# Fitting a minibinder to subunit F of the Na(+)-translocating NADH-quinone reductase

How can a small protein cover an oily surface while accommodating the polar and charged groups scattered across it? That is the problem posed by a largely helical site on subunit F of the Na(+)-translocating NADH-quinone reductase from an unclassified Gilvibacter. The target sequence may represent just one domain.

Target: MSNRLDSALNTLYQGFYGGNLHPEDACRCAVGTLTGGWSAWKHFSDFHGSESLNYVGKVHEGLGRRYAGYLPSELLHIEAAFLSGCGYQLPLDHKSARPEDPQDTQVIYNGLLAAIGELCRLDGVPDLVPHTKTLERIFAERQLQTA

Starting 73-residue binder: SSEESRRELAEIAEFLRERFRRAAPKHGPPYSDEEREVLAKLKSVGRMSKEEFRRFVFEFIRLAVRLALLERQ

The predicted pose of the binder on its target:
């Protein structure tokens, strides 16, 4: 049975540990990483981080085309979740809040967890997401517990 | 608080145990080594380095996802 979620998790995890995720490069952001650096996916919307399909994206979606197992609209949601998790205020424009260091490992990790949450929601694995957020909060509080 | 965190970790442990129980008909008897390893690491989250924690979170996610997908089969 095809398993787009397990494949996507593995691909993003390897991208993170390989140092290959980059939120400001569409070919190395979450979706670019999922699609093996395929640059044409960026043409499904008018700007990076948009959740709105442009005409090209709508044509692909209407034809039922899938990339790494995901429809164009699903790809846009995954990318938006990753960027939002990194600290970008969406929609992106020159005034939008941005992380101070977009290549900081913690910034990218936070984005990665948000993207994983969206991947799980798309495949109906909702119980996992609250637990990962709880673990993150407990870890963030560790100095109060380790003193 | 420390007490609240202990309760929350126990809830996550029970979530994982329930996932193993639901997957058992598809896998046979419980997979005690994987379950034991993840549950042991969960107890030591407060002592992990940042790098260790990130690896553990991915292990947890991948295991939980794998079990949920196997439950569907």

All structures here are computed, and the effect of each substitution is inferred from a prediction rather than measured. Each design is compared with the reference, the best binder so far. Substituted residues always belong to the binder, and the partners they touch belong to the target.

## Glutamine in place of Phe15, leucine in place of Ala68

Phe15, in the binder's first helix, rests on the target's Leu128 and His131, while Ala68, in its third, touches Val125. Replacing both is predicted to weaken binding greatly. Leu68 adds Leu128 as a partner, but Gln15 holds no steady contact. Losing the ring is a plausible cause, though the two effects cannot be separated.

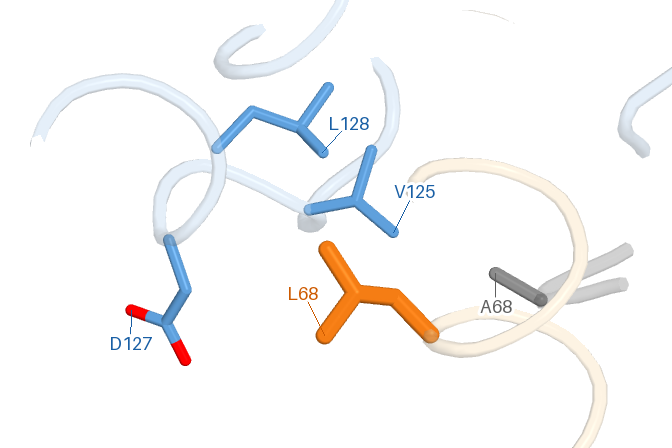
Leucine in place of Ala68 near Val125, Asp127 and Leu128, with the old side chain gray, the new one orange and target residues blue. Only one of the repeated predictions is pictured each time, with dashes for its possible hydrogen bonds; only those that persist from model to model count as bonds in the text.

## Leucine in place of Phe60 and Ile61

In the third helix, Phe60 covers the target's His131, Thr132 and Leu135, and Ile61 meets Leu9, Ile116, Leu128 and Thr132. The double substitution is predicted to destabilize the complex. Leu60 only grazes Leu128 and Leu135, and Leu61 loses Leu9, suggesting that shape matters as well as hydrophobicity.

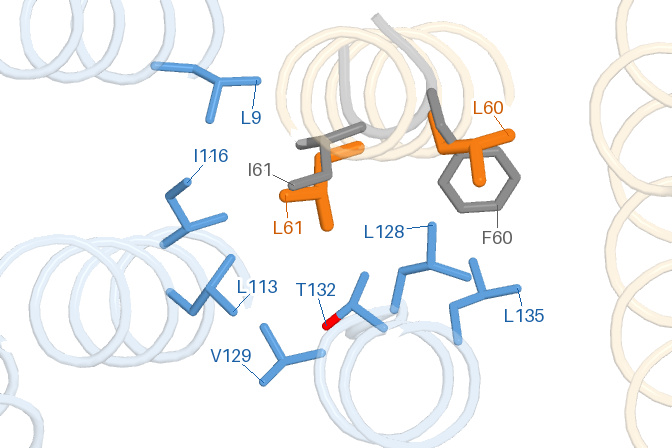
Leucine in place of Phe60 and Ile61, with target Leu9, Ile116, Leu128, Thr132 and Leu135.

## Serine in place of Phe15

Here the ring lying on Leu128 and His131 is the only thing replaced. The change is predicted to diminish binding. Ser15 finds no lasting partner, probably because it is too short and polar to cover this patch.

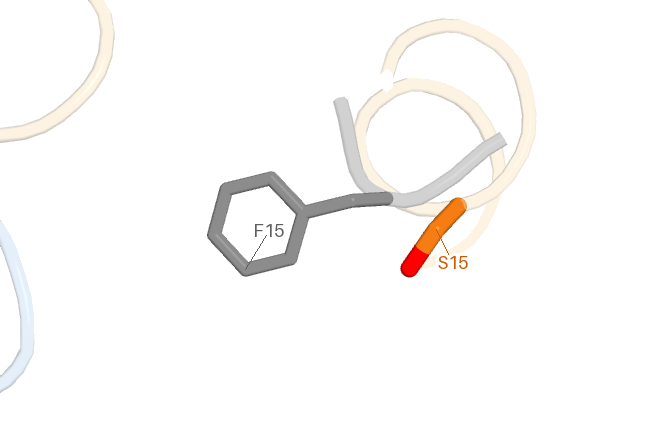
Serine in place of Phe15, with the old binder laid onto the new pose and no target residue close enough to draw.

## Lysine in place of Arg55

Arg55, in the third helix, lies against the target's Tyr17 and makes a backbone hydrogen bond to it. Lysine is predicted to weaken binding. It merely brushes Tyr13, so charge alone seems insufficient; arginine's flat guanidinium group may suit an aromatic neighbor better.

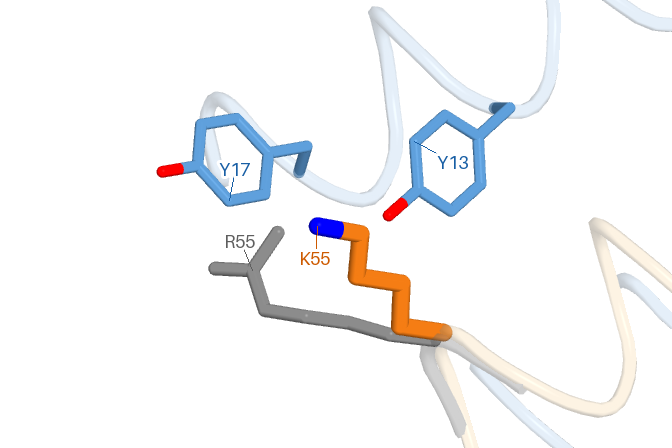
Lysine in place of Arg55, beside target Tyr13 and Tyr17.

## Glycine in place of Ser5, histidine in place of Phe53

Ser5, in the first helix, touches Ile138, and Phe53, in the third, sits against Leu135, Glu136 and Phe139. Together the substitutions are predicted to stabilize the complex, and both enter the reference.

Gly5 makes only glancing contact with Ile138 and Arg142. His53 keeps Leu135 and Phe139 and hydrogen-bonds to Glu136, as a polar ring can and phenylalanine cannot. The binder's loop residue Val45 also gains Ile138, Phe139 and a backbone hydrogen bond to Arg142. Histidine's chemistry is an appealing explanation, but glycine may contribute.

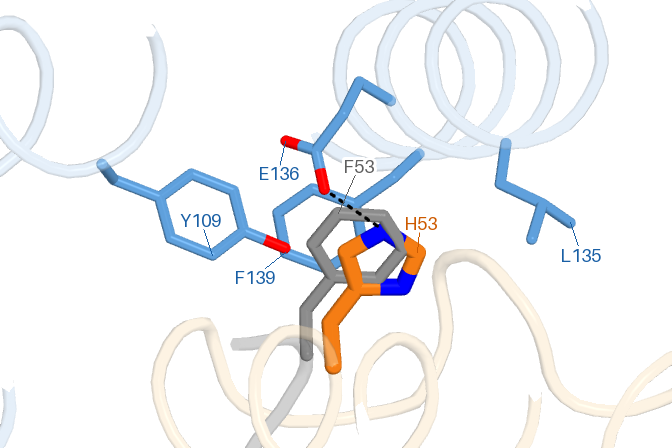
Histidine in place of Phe53, among target Tyr109, Leu135, Glu136 and Phe139.

## Phenylalanine in place of Ile12

From the first helix, Ile12 contacts His131, Thr134 and Leu135. A large loss of binding is predicted for phenylalanine. The ring keeps only His131, and the binder's Phe15 and Val45 lose contacts too, as though the extra bulk disturbs the surrounding fit.

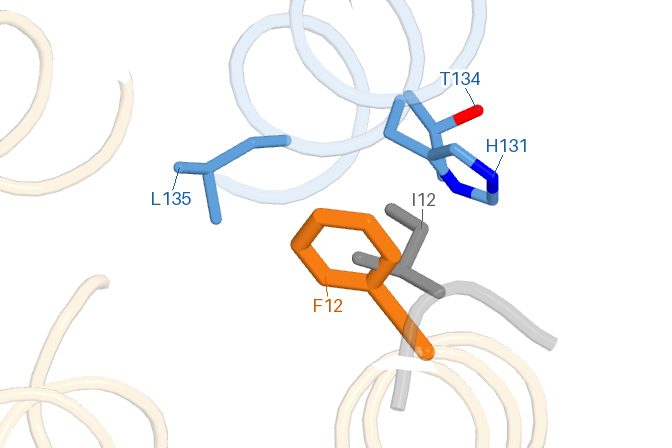
Phenylalanine in place of Ile12, by target His131, Thr134 and Leu135.

## Leucine in place of His53

His53 combines packing on Leu135 and Phe139 with its hydrogen bond to Glu136. Leucine is predicted to destabilize the complex severely. It touches Glu136 and Phe139, but the hydrogen bond, the Leu135 contact and the binder's Val45 contacts disappear. Both ring shape and polarity may matter here.

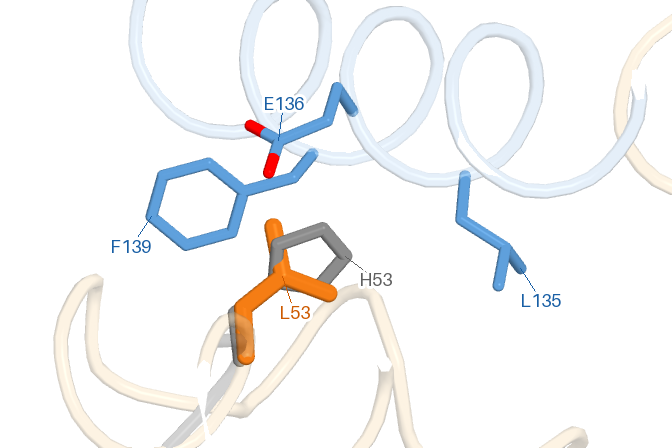
Leucine in place of His53, facing target Leu135, Glu136 and Phe139.

## Isoleucine in place of Leu9, leucine in place of Phe60

The binder's Leu9, in its first helix, touches Ile138, while Phe60 now covers His131 and Leu135. This pair is predicted to diminish binding sharply. Ile9 retains its partner, whereas Leu60 again scarcely reaches the target. Suspicion falls on the missing ring, although leucine at 60 is never tested alone.

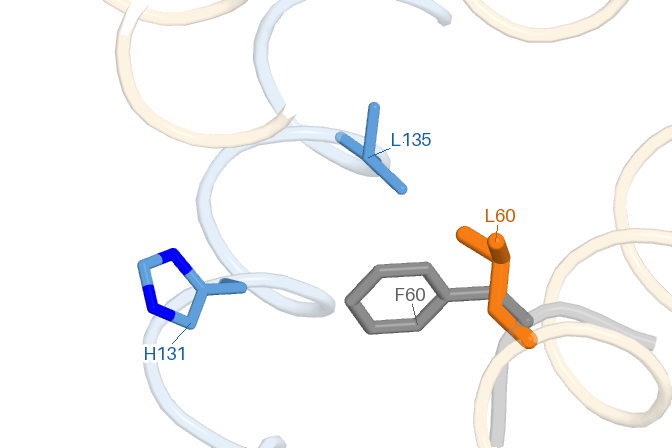
Leucine in place of Phe60, near target His131 and Leu135.

## Arginine in place of Glu51

Glu51, in the third helix, lightly brushes Tyr17. Reversing its charge leaves predicted binding essentially unchanged, and the reference stands. Arg51 both lies against Tyr17 and hydrogen-bonds to it, a reminder that added contacts need not bring a benefit.

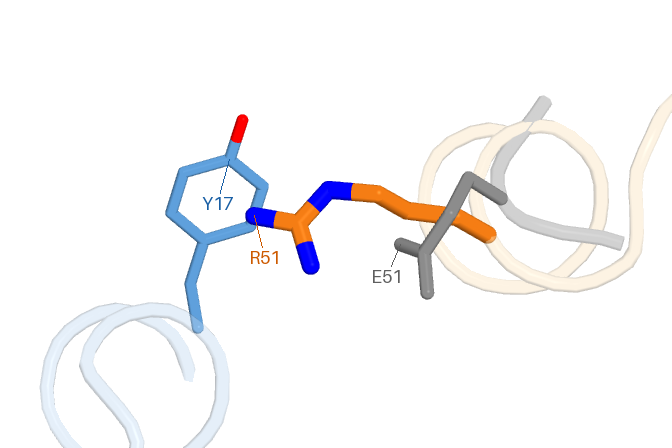
Arginine in place of Glu51, next to target Tyr17.

## Serine in place of Phe15, glutamine in place of Arg54

Phe15 now spans Pro126, Leu128 and His131. Arg54, in the third helix, rests on Phe16 and Tyr109 and hydrogen-bonds to Gln106. Changing both is predicted to weaken binding drastically. Ser15 again has no steady partner, and Gln54 keeps only Tyr109. Serine alone was unfavorable in the earlier reference, so glutamine's share is uncertain.

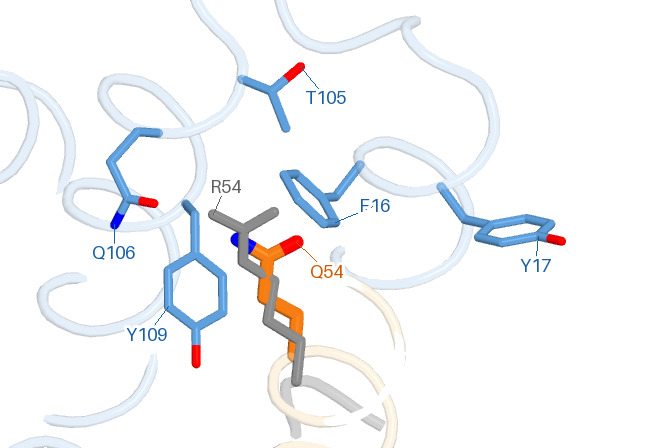
Glutamine in place of Arg54, with target Phe16, Gln106 and Tyr109.

## Isoleucine in place of Met48, phenylalanine in place of Lys50

Met48, in a loop, makes a backbone hydrogen bond to Gln143, and Lys50, in the third helix, leans on Phe139. The combination is predicted to destabilize the complex greatly. Both new residues contact Phe139, Phe50 reaches Gln143, and Ile48 makes a backbone hydrogen bond to Arg142. However, the binder's Gly46 loses its bond to Gln143 and Val45 leaves Ile138, so rearranging the loop may outweigh the extra packing.

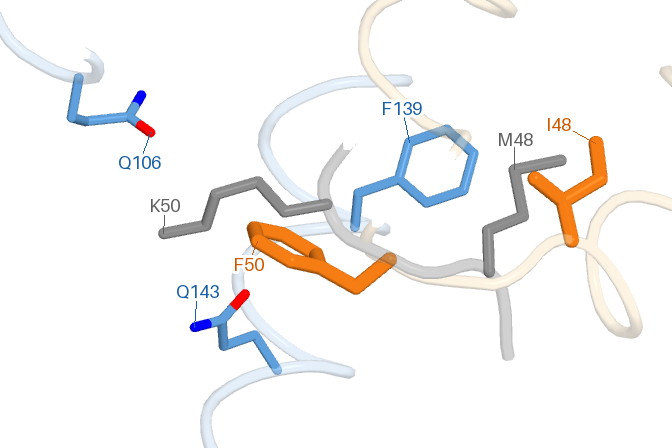
Isoleucine in place of Met48 and phenylalanine in place of Lys50, near target Gln106, Phe139 and Gln143.

## Leucine in place of Glu51, valine in place of Arg54

These substitutions replace a faint touch on Tyr17 and arginine's contacts with Phe16, Tyr109 and Gln106. Predicted binding stays about level, and neither is kept. Leu51 has no steady partner, while Val54 retains both aromatic neighbors. The binder's Lys50 picks up Gln106 and a salt bridge to Glu136, perhaps compensating for arginine's lost hydrogen bond.

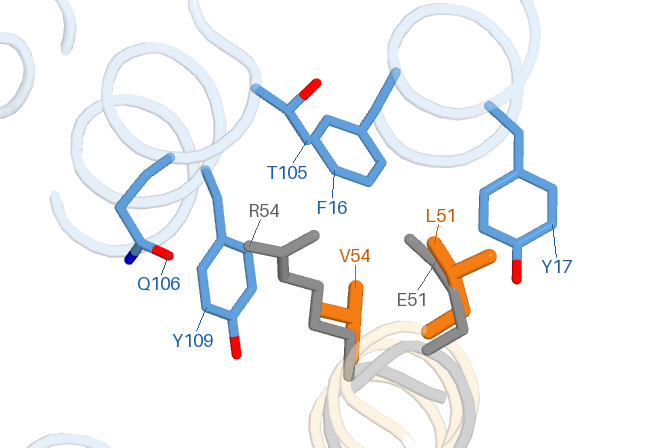
Leucine in place of Glu51 and valine in place of Arg54, with target Phe16, Tyr17, Gln106 and Tyr109.

## Tyrosine in place of Ile12

The isoleucine against His131, Thr134 and Leu135 gives way to a ring bearing a hydroxyl. This is predicted to diminish binding steeply. Tyr12 keeps all three partners and hydrogen-bonds to the His131 backbone, so its own contacts do not explain the result. As with phenylalanine, the binder's Phe15 and Val45 lose contacts, again suggesting too much bulk.

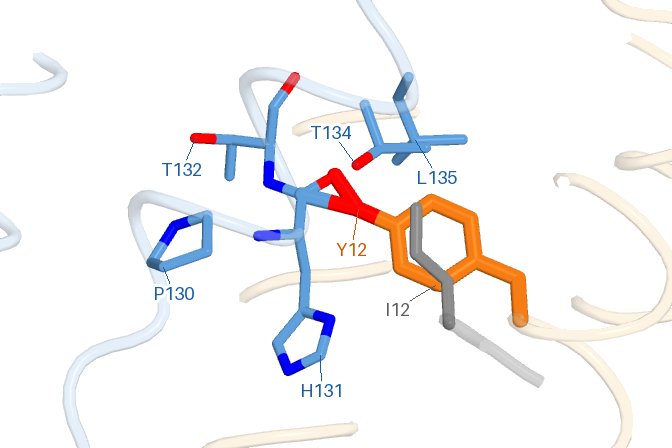
Tyrosine in place of Ile12, alongside target His131, Thr134 and Leu135.

## Glutamine in place of Gly5

Gly5 hardly reaches Ile138 and Arg142. Glutamine is predicted to boost binding, and joins His53 in the new reference. It lies against Ile138 and hydrogen-bonds to Glu141 and Arg142. Its amide can both donate and accept, which probably suits these oppositely charged neighbors; glutamine also favors helices more than glycine does.

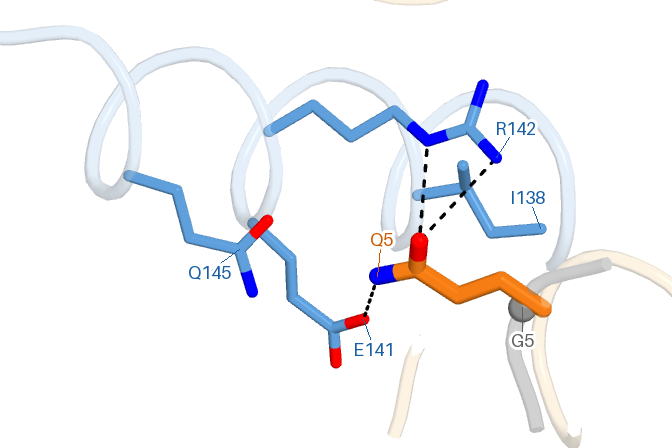
Glutamine in place of Gly5, with target Ile138, Glu141, Arg142 and Gln145.

## Histidine in place of Arg54, valine in place of Ala68

Arg54 still engages Phe16, Tyr109 and Gln106, and Ala68 touches Val125. The pair makes little difference to predicted binding and is not carried forward. His54 keeps both aromatic partners without the hydrogen bond, and Val68 adds Pro126. Packing at 54 therefore seems more important than bonding to Gln106.

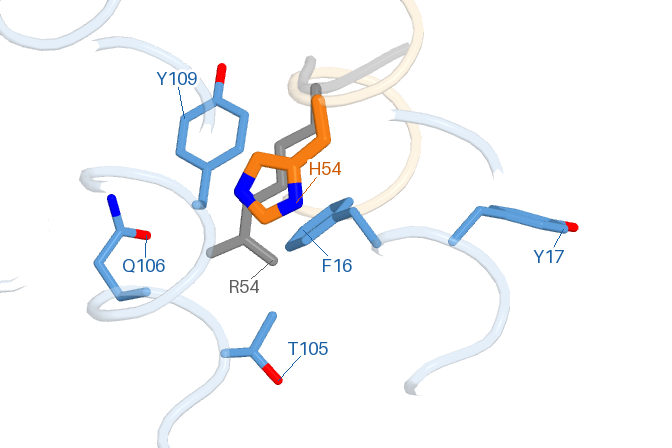
Histidine in place of Arg54, near target Phe16, Gln106 and Tyr109.

## Arginine in place of Lys50

Lys50 rests on Phe139, and arginine preserves its charge. The substitution is predicted to weaken binding. Arg50 keeps the same partner, leaving no clear local explanation, though the binder's Phe15 and Arg19 both lose Pro126.

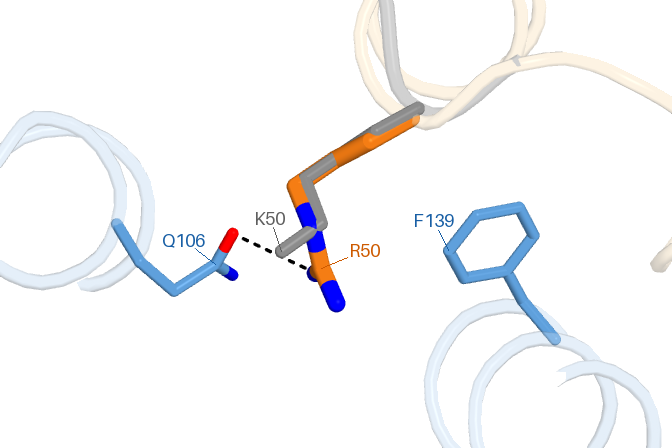
Arginine in place of Lys50, beside target Gln106 and Phe139.

## Tyrosine in place of Ile61, arginine in place of Leu69

Ile61 sits among the target's Leu9, Ile116, Leu128 and Thr132, and Leu69, farther along the third helix, touches Asn3. These changes are predicted to destabilize the complex. Tyr61 gains Cys120 and a hydrogen bond to Thr132 but loses Leu9. Arg69 forms a salt bridge with Asp6 while the binder's Arg66 loses its own, so that gain may be only an exchange. Either substitution could be responsible.

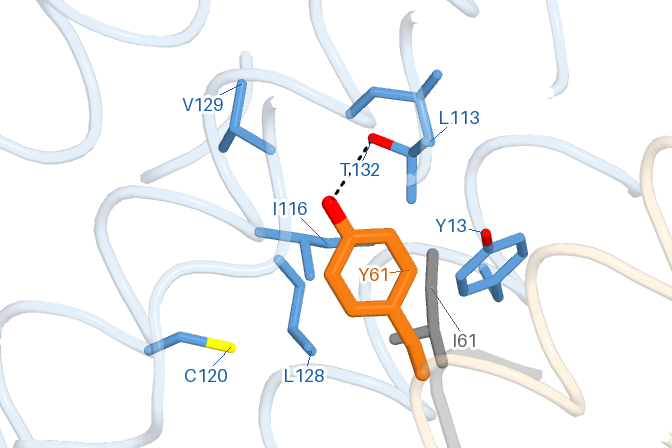
Tyrosine in place of Ile61, among target Ile116, Cys120, Leu128 and Thr132.

## What this target wants from a binder

The best design carries glutamine in place of Ser5 and histidine in place of Phe53. Its interface is modelled with confidence, and it is predicted to bind far more strongly than the starting binder.

Final binder: SSEEQRRELAEIAEFLRERFRRAAPKHGPPYSDEEREVLAKLKSVGRMSKEEHRRFVFEFIRLAVRLALLERQ

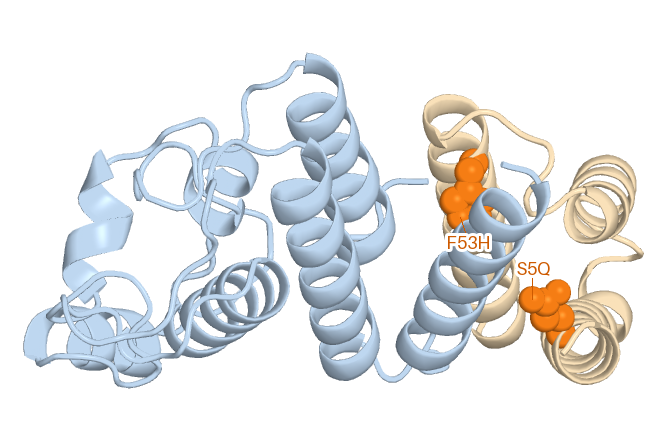
The whole final complex, with the target pale blue, the binder pale orange and side chains that differ from the start as orange spheres.

The predictions favor a well-fitted hydrophobic center: compact Ile12 against the target's His131, Thr134 and Leu135, and the Phe15 ring over Leu128 and His131. They also support keeping the binder's Phe60 and Ile61, though that evidence comes from paired substitutions.

Where oily and charged target residues meet, they favor side chains that both pack and hydrogen-bond, namely Gln5 by Glu141 and Arg142, and His53 by Glu136. The binder's Arg55 and Lys50 are each preferred to the other basic residue. Positions 51 and 54 look more tolerant, apparently provided that 54 still covers the target's Phe16 and Tyr109.

The predictions argue against aromatic bulk at 12, a small polar residue at 15 and leucine at 53. They also suggest avoiding changes that pull the binder's Val45 loop from the target's Ile138 and Arg142, a recurring feature of the designs with the largest predicted losses.